Scientist: How does an antibody grip a patch made largely of loops, where a tryptophan and other hydrophobic side chains sit among acids and small hydroxyl groups? That is the problem posed by this site on a DUF971 domain-containing protein from a Blastocatellia bacterium.

The target sequence is: MNAHAAVRPRAIKKIGASELHILWSDGHTSIYRASYLRRHCRCALCVDEWTGRPLLAPEAIPDDLTIVSVELVGQYALHFQWSDGHSTGIYPFAQLRALCPCEQCAGASSSHAPLT

The starting Fv is: VH: QVQLQQSDAELVKPGASVKISCKASGYIFLEKVMHWAKQKPEQGLEWIGYIIPVNGKGKYNEKFKGKATLTADKSSSTAYMQLNSLTSEDSAVYFCKRGRLDHWGQGTTLTVSS VL: DIQMTQSPASLSVSVGETVTITCRASENIKDNLAWYQQKQGKSPQLLVYAVSNLADGVPSRFSGSGSGTQYSLKINSLQSEDFGSYYCQHKEGLILTFGGGTRLEIK

Here is the predicted structure of the unmutated complex.
């Protein structure tokens, strides 16, 4: 997880109805599906505040979910309105950067999991 | 440090309105829901409703629909509760509460008296 | 709406006694229950969340139990600082429901 505050977006673009593209200050580009981001919502309706237990079943989120709107929250996060009517959560930039699904970021994450 | 600082006690006349504030610090205000509760002397806690600061949406206990209006100001990290058409039944201590564990405001005493 | 019935409403007990407070829900609340302590003139403070998890700094003489519609808070060997009011709270999504409260008094 990249928790250091040095990472910030240089450009944020909604591409079509279901994709968000972010160019980061570290030069990395992240491409997110709307459904992927929605499944990672950490608001109190999606994650139990008491236990951390997931409340959102990923299969309840359609693969064709769309982004109705996206806006900046201060200088530290994005807020989405999703086509399923959900708009309760925000996504800090550190969280978004850590969620990058590209092969480099996803491969590094899975290769650093010492479960065996 | 999480802190919820509520506005000072109010003494008002019947029929008036009051707006109680709850200023948040020590956490990302827009990440969390803000709840409000009422406690009359020698009585229990009643949930009034919540406000979701990031989207301005909320929900009310049916008993408080028309009585209470919950709002939030993103720029000042402050939640508000307005109470209208006050009567002696509205005299109570009012608390704001973050949805996280063990974070309540200090309470605001409202006295409605002629 | 879910109703929470808390009993007893008040109780006079001595230091060193063991007390059980109960909270009954009108339907299965799936362990979405917390307990709060409130001292006179103060804000409520969390004691137990998700039925049986003690909040940070809460002494081990407190314990929560239950499931379905029936839940309890037990206080072993009461101390003088334990007198005050106790509330159960259910949550469903973002909706909160409080029990009627139990006032523990010294006798």
């Amino acid at each position: 997880m990249n928790a250091h505050a040095a990472v910030r977006p240089r450009a944020i673009k909604k591409i079509g109805a279901s994709e968000l593209h972010i160019l980061w200050s570290d030069g990395h580009t992240s491409i997110y599906r709307a459904s992927y981001l929605r499944r990672h919502c950490r608001c109190a309706l999606c994650v139990d505040e008491w236990t951390g237990r997931p409340l959102l079943a990923p299969e309840a989120i359609p693969d064709d979910l769309t982004i109705v709107s996206v806006e900046l929250v201060g200088q530290y996060a994005l807020h989405f309105q999703w086509s399923d009517g959900h708009s309760t959560g925000i996504y800090p930039f550190a969280q978004l950067r850590a969620l990058c699904p590209c092969e480099q970021c996803a491969g590094a994450s899975s290769s650093h999991a010492p479960l065996t | 440090q999480v802190q919820l600082q509520q506005s000072d006690a109010e003494l008002v006349k019947p029929g008036a309105s009051v707006k109680i504030s709850c200023k948040a610090s020590g956490y990302i205000f827009l990440e969390k829901v803000m709840h409000w509760a009422k406690q009359k002397p020698e009585q229990g806690l009643e949930w009034i409703g919540y406000i979701i600061p990031v989207n301005g949406k909320g929900k009310y206990n049916e008993k408080f629909k028309g009585k209470a209006t919950l709002t939030a100001d993103k720029s000042s990290s402050t939640a508000y509760m307005q109470l209208n058409s006050l009567t002696s039944e509205d005299s109570a201590v009012y608390f704001c509460k973050r949805g996280r564990l063990d974070h309540w405001g200090q309470g605001t005493t409202l006295t409605v008296s002629s | 709406d879910i109703q929470m019935t808390q009993s007893p409403a008040s109780l006079s007990v001595s230091v060193g006694e063991t007390v059980t407070i109960t909270c009954r829900a009108s339907e299965n609340i799936k362990d979405n229950l917390a307990w709060y302590q409130q001292k006179q003139g103060k804000s409520p403070q969390l004691l137990v969340y998700a039925v049986s998890n003690l909040a940070d700094g809460v002494p081990s003489r407190f314990s929560g139990s239950g499931s379905g519609t029936q839940y309890s808070l037990k206080i072993n060997s009461l101390q003088s600082e334990d007198f005050g009011s106790y509330y159960c709270q259910h949550k469903e999504g973002l909706i909160l429901t409080f029990g009627g409260g139990t006032r523990l008094e010294i006798k």

Colleague: Every structure and outcome here is a computed prediction, not an assay measurement. Numbering runs sequentially along each chain rather than by an antibody scheme. Each design is compared with the template, meaning the best design so far.

Scientist: What does VH L30Y do in CDR-H1?

Colleague: It is computed to be unfavorable. Leucine rests against target V73, and so does tyrosine, so the ring adds bulk without finding another partner. A salt bridge from VH framework K74 to target E71 also disappears, though that need not be the cause. Leucine stays.

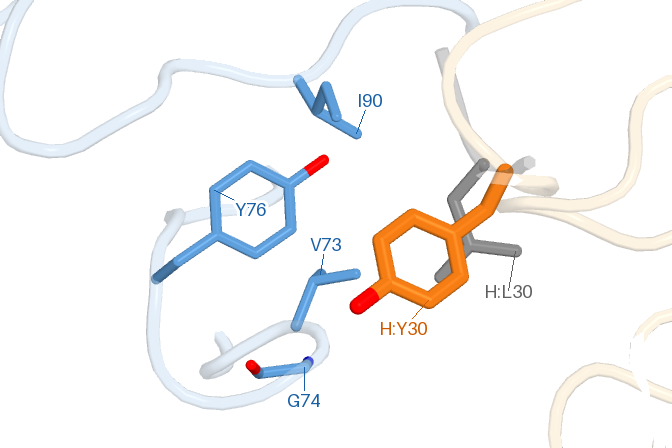
VH L30Y is shown with target V73, G74, Y76 and I90, with the old side chain gray, the new one orange and target residues blue. The close-ups each come from a single predicted structure, whose polar contacts are dashed; a bond that most other predictions lack is treated as absent in the text.

Scientist: And VH I28P, in the same loop?

Colleague: The predicted effect is neutral. Isoleucine lies against target Y76, whereas proline only grazes it. That contact seems to tolerate loosening, but with nothing gained, the template keeps isoleucine.

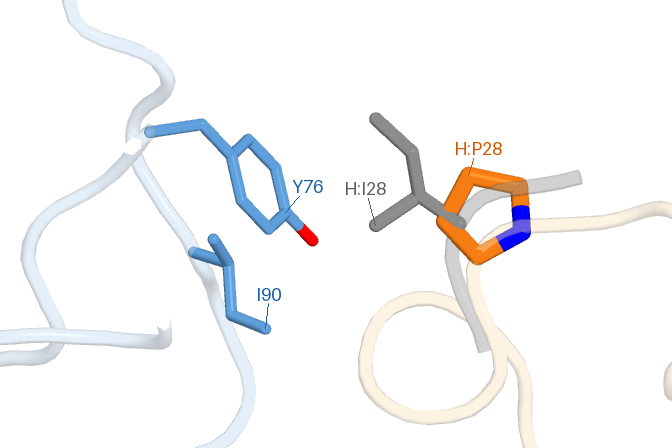
VH I28P is shown with target Y76 and I90.

Scientist: What about VH G99S in CDR-H3?

Colleague: It is computed to be neutral and is not kept. Both residues only brush target E49. Nearby, VH R100 gains a backbone hydrogen bond to that glutamate and VL K91 settles against it, without a net benefit.

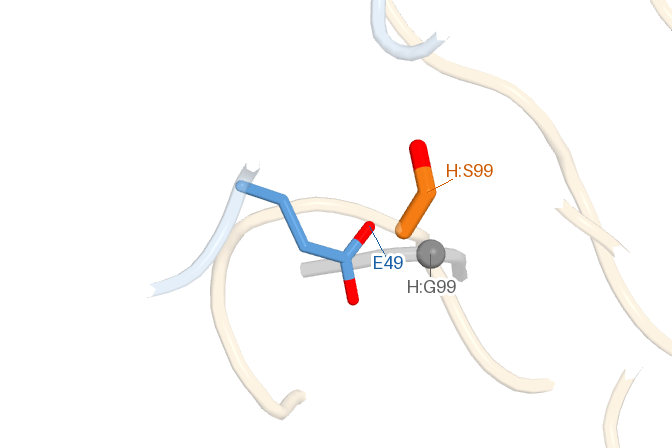
VH G99S is shown beside target E49.

Scientist: How does VL A34W fare in CDR-L1?

Colleague: The predicted effect is strongly negative. Alanine's methyl group sits against target W50, while the new tryptophan cannot be placed with any certainty. I infer that the small residue leaves room for the target's ring and a second indole crowds it out. Alanine remains.

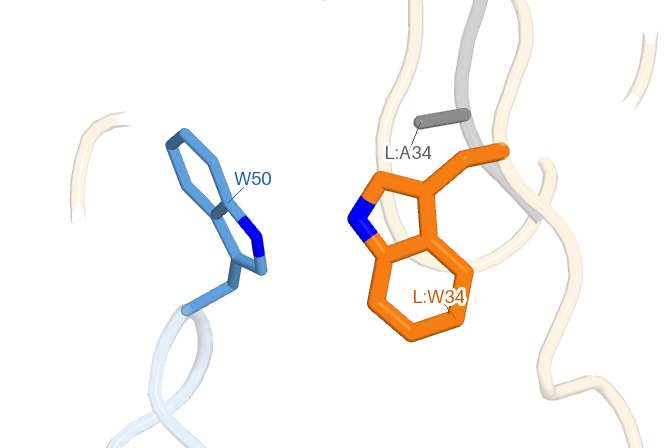
VL A34W is shown with target W50.

Scientist: What happens with VH G58A in CDR-H2?

Colleague: Essentially no change is predicted, so glycine stays. Neither residue holds a consistent contact with the target. Elsewhere, VH R100 gains a backbone hydrogen bond to target E49 and contact with target W50, but extra contacts do not automatically improve a design.

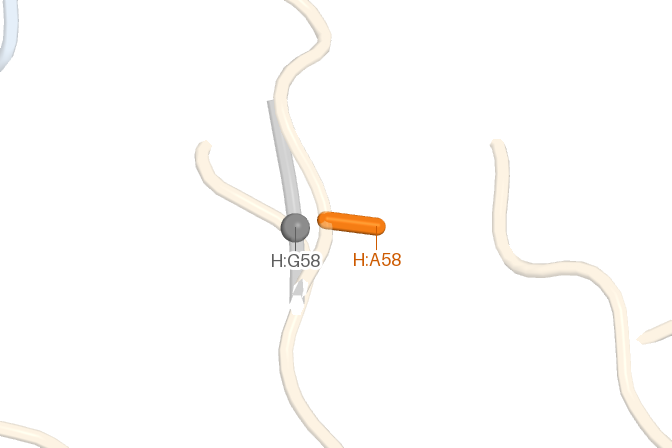
VH G58A is shown with no target residue close enough to draw.

Scientist: Back in CDR-H1, what about VH L30R?

Colleague: Its predicted effect is negative, and it is dropped. Arginine meets target V73 as leucine does, but VH E31 loses its contact with target I90, and the bridge from VH K74 to target E71 goes too. A long, charged side chain may fit poorly beside this hydrophobic patch.

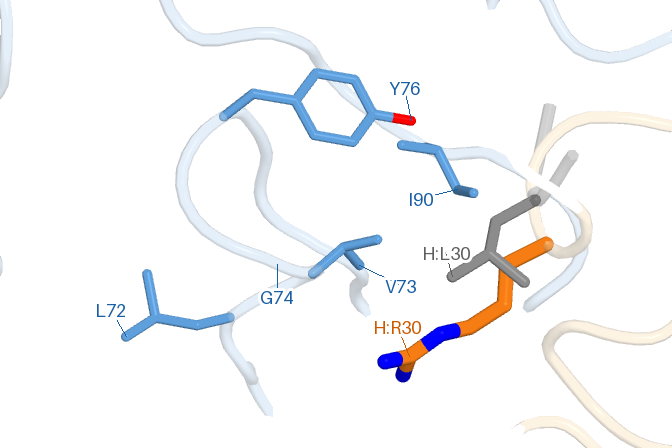
VH L30R is shown with target L72, V73, G74, Y76 and I90.

Scientist: And VH G58S in CDR-H2?

Colleague: That is computed to be neutral, leaving the template unchanged. Like glycine, serine finds no lasting partner on the target. VH R100 gains the backbone hydrogen bond to target E49, while VH K74 loses its salt bridge.

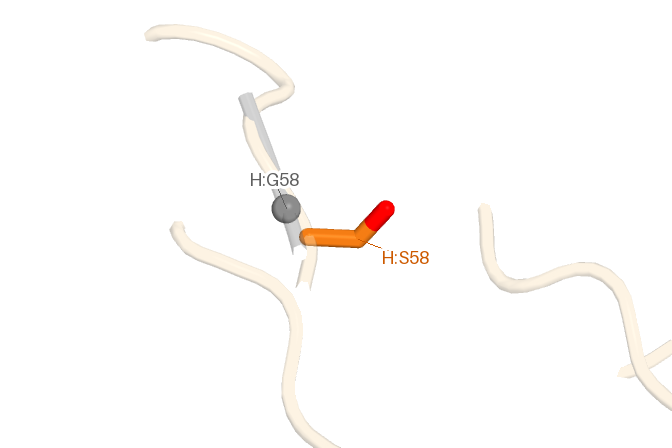
VH G58S is shown with no target residue within drawing range.

Scientist: What does the charge reversal VH K57E do next door?

Colleague: It is computed to be favorable, and this design becomes the template. Lysine skims target G85 and S87; glutamate skims target S87 and T88. Such faint contacts do not explain the gain, though longer-range electrostatics might. The design improves despite losing the bridge from VH K74 to target E71, which suggests that bridge is dispensable.

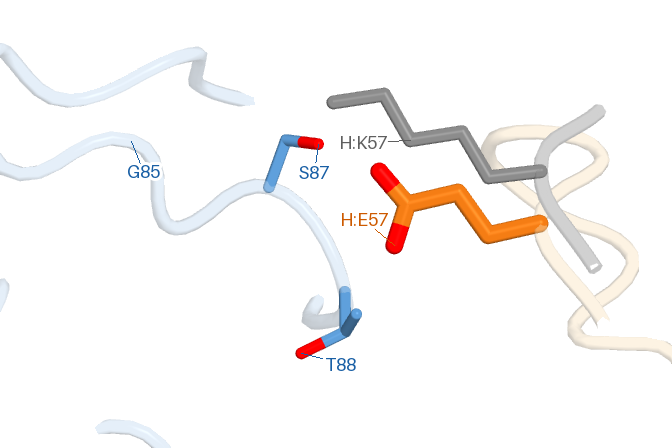
VH K57E is shown with target G85, S87 and T88.

Scientist: How does VH L30T compare with that template?

Colleague: The predicted effect is neutral. Leucine here lies against target V73 and I90. Threonine keeps the valine contact, gives up the isoleucine and forms a hydrogen bond to target Y76. That looks like an even exchange of hydrophobic contact for a polar one, and leucine is retained.

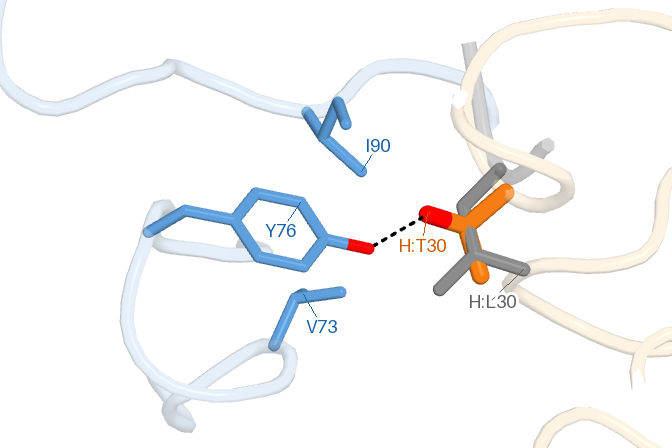
VH L30T is shown with target V73, Y76 and I90.

Scientist: What about removing a side chain in CDR-H3, with VH R100G?

Colleague: The predicted effect is positive, and glycine joins the template. Arginine leans on target E49, but forms no salt bridge despite the opposite charges. Glycine makes a backbone hydrogen bond to that residue instead, and VL L94 gains contact with target A44. Losing the side chain plausibly lets the loop seat more comfortably.

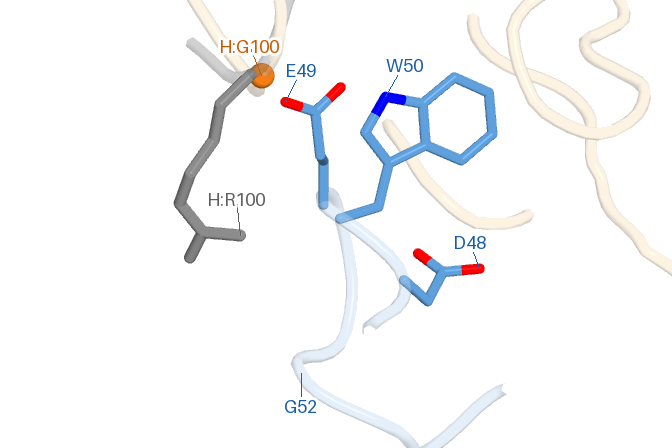
VH R100G is shown with target D48, E49, W50 and G52.

Scientist: And VL Y49F, in the framework?

Colleague: It is computed to be neutral. Either ring rests against target W50, suggesting that the hydroxyl contributes little. The template keeps tyrosine.

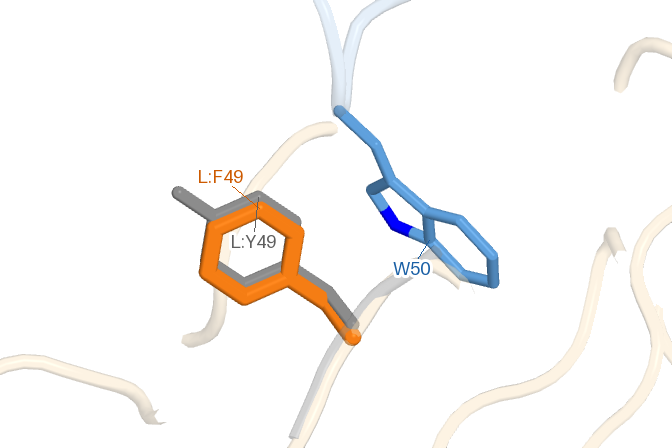
VL Y49F is shown beside target W50.

Scientist: What comes of VL Q89I in CDR-L3?

Colleague: No appreciable change is predicted, and glutamine stays. It hardly reaches target W50, whereas the hydrophobic isoleucine fits against it, and VH G100 gains a backbone hydrogen bond to the same tryptophan. However, VL Y49 loses its contact there, so the gains and the loss may cancel.

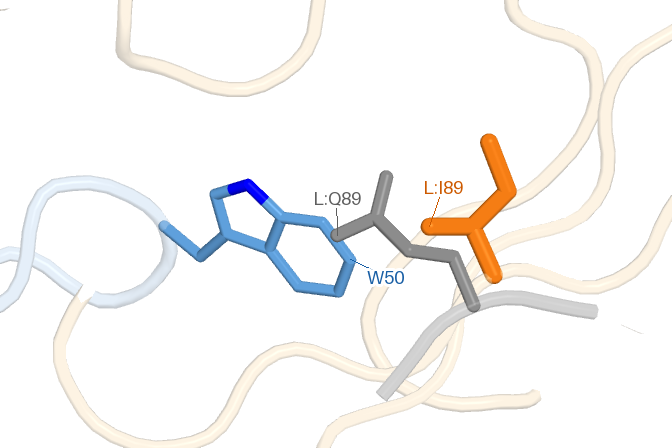
VL Q89I is shown with target W50.

Scientist: How does VH L30R behave on the current template?

Colleague: It is again computed to be unfavorable and is not kept. In this model, leucine only lightly touches target V73, Y76 and I90, while arginine presses against the valine. Those contacts alone do not explain the loss, but the results with tyrosine and threonine suggest a size limit here.

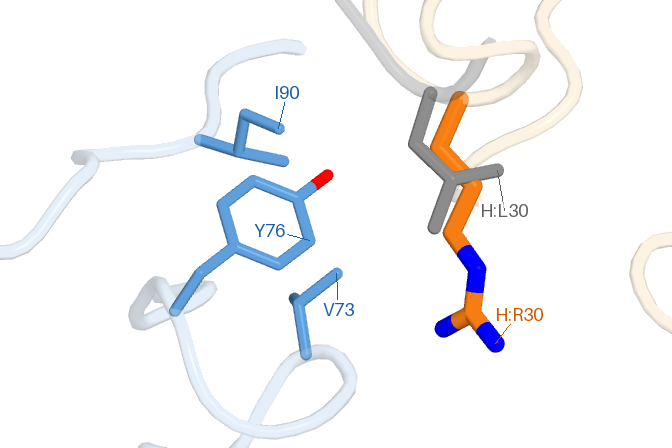
VH L30R is shown with target V73, Y76 and I90.

Scientist: What about VH G100I in CDR-H3?

Colleague: The predicted effect is negative, so glycine remains. Isoleucine preserves the backbone hydrogen bond to target E49 and even adds packing against target E49 and W50. Since both arginine and isoleucine trail glycine, I suspect that the loop needs glycine's small size or backbone freedom more than it needs side-chain contact.

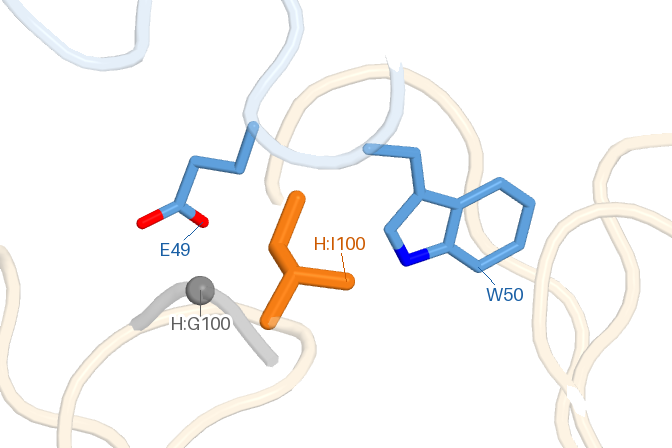
VH G100I is shown with target E49 and W50, with the old binder laid onto the new pose.

Scientist: In CDR-H2, what does VH I52L do?

Colleague: This edit is computed to be unfavorable and is discarded. Both isomers sit against target T88, so the contacts offer no explanation. Moving the branch point may worsen the local fit without reaching anything new.

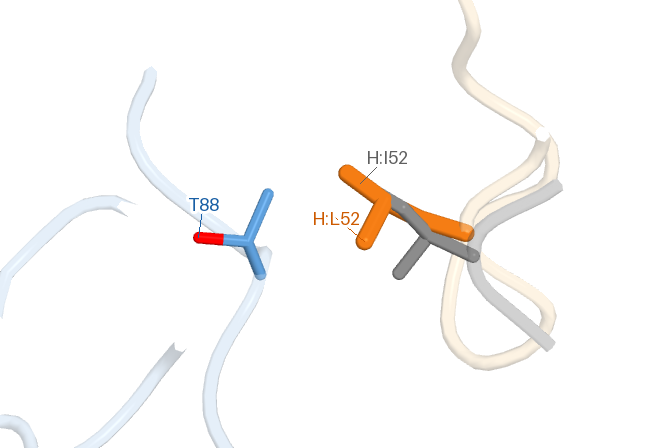
VH I52L is shown beside target T88.

Scientist: And VH I52F, at the same position?

Colleague: Here the predicted effect is positive, and phenylalanine enters the template. Where isoleucine meets only target T88, the ring spans target A44, L45 and T88. VH E57 also settles against that threonine. The broad, flat side chain seems to cover hydrophobic surface that neither aliphatic residue reaches.

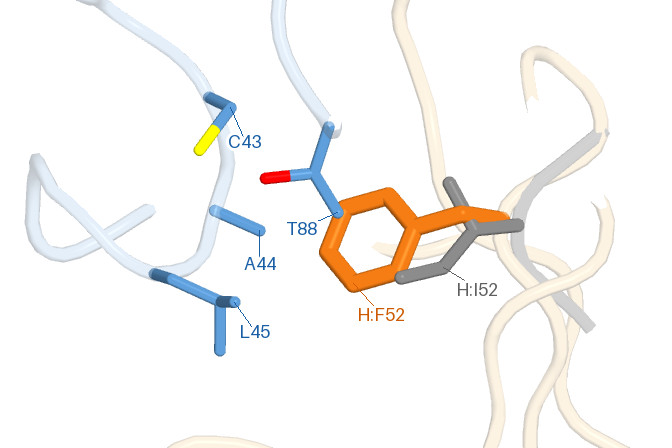
VH I52F is shown with target C43, A44, L45 and T88.

Scientist: How does VH L101V fare in CDR-H3?

Colleague: It is computed to be neutral. Both side chains lie against target W50, so a shorter hydrophobic residue apparently suffices. Leucine stays.

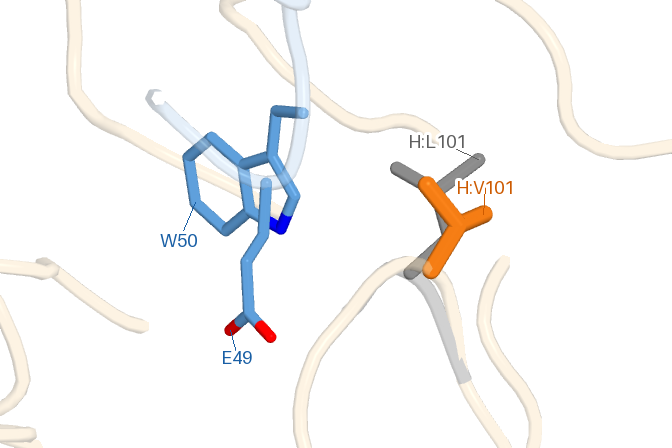
VH L101V is shown with target E49 and W50.

Scientist: Which design is best overall?

Colleague: The one carrying VH K57E/R100G/I52F, with VL unchanged. It is computed to be far more favorable than the start, and its interface is modelled with confidence.

Its sequence is: VH: QVQLQQSDAELVKPGASVKISCKASGYIFLEKVMHWAKQKPEQGLEWIGYIFPVNGEGKYNEKFKGKATLTADKSSSTAYMQLNSLTSEDSAVYFCKRGGLDHWGQGTTLTVSS VL: DIQMTQSPASLSVSVGETVTITCRASENIKDNLAWYQQKQGKSPQLLVYAVSNLADGVPSRFSGSGSGTQYSLKINSLQSEDFGSYYCQHKEGLILTFGGGTRLEIK

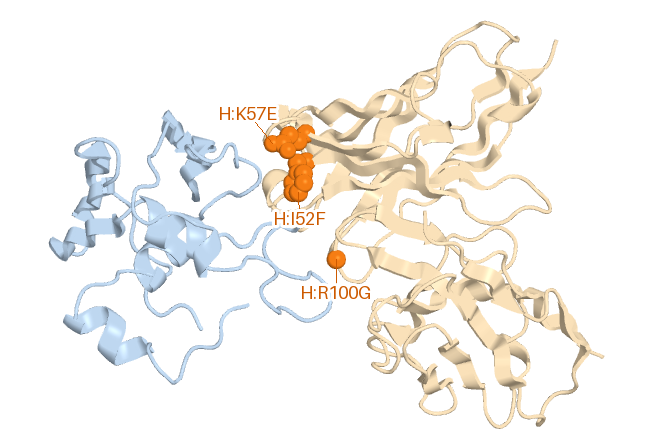
The whole final complex is shown with the target pale blue, the binder pale orange and the side chains that differ from the start as orange spheres.

Scientist: So what does this target want from a binder?

Colleague: The predictions favor a roomy, largely hydrophobic cradle for target W50, built from a small VL A34, an aromatic at VL 49 and an aliphatic residue at VH 101. VL K91 lines it too and forms a salt bridge with target D48. Alongside, they favor glycine at VH 100, with its backbone hydrogen bond to target E49.

In CDR-H2, they favor phenylalanine at VH 52, across target A44, L45 and T88, and glutamate over lysine at VH 57. VH N55 hydrogen-bonds to target S87, VH V54 covers target H79, T88 and I90, VH E31 meets target I90, and VL L94 meets target A44 and L45. Like VL K91, these four are never edited, so their importance is inferred from contacts alone.

Beside target V73, a modest leucine or threonine suits VH 30, while VH 28, near target Y76, tolerates isoleucine or proline. The predictions argue against tyrosine or arginine at VH 30, leucine at VH 52, bulky side chains at VH 100 and, most strongly, tryptophan at VL 34.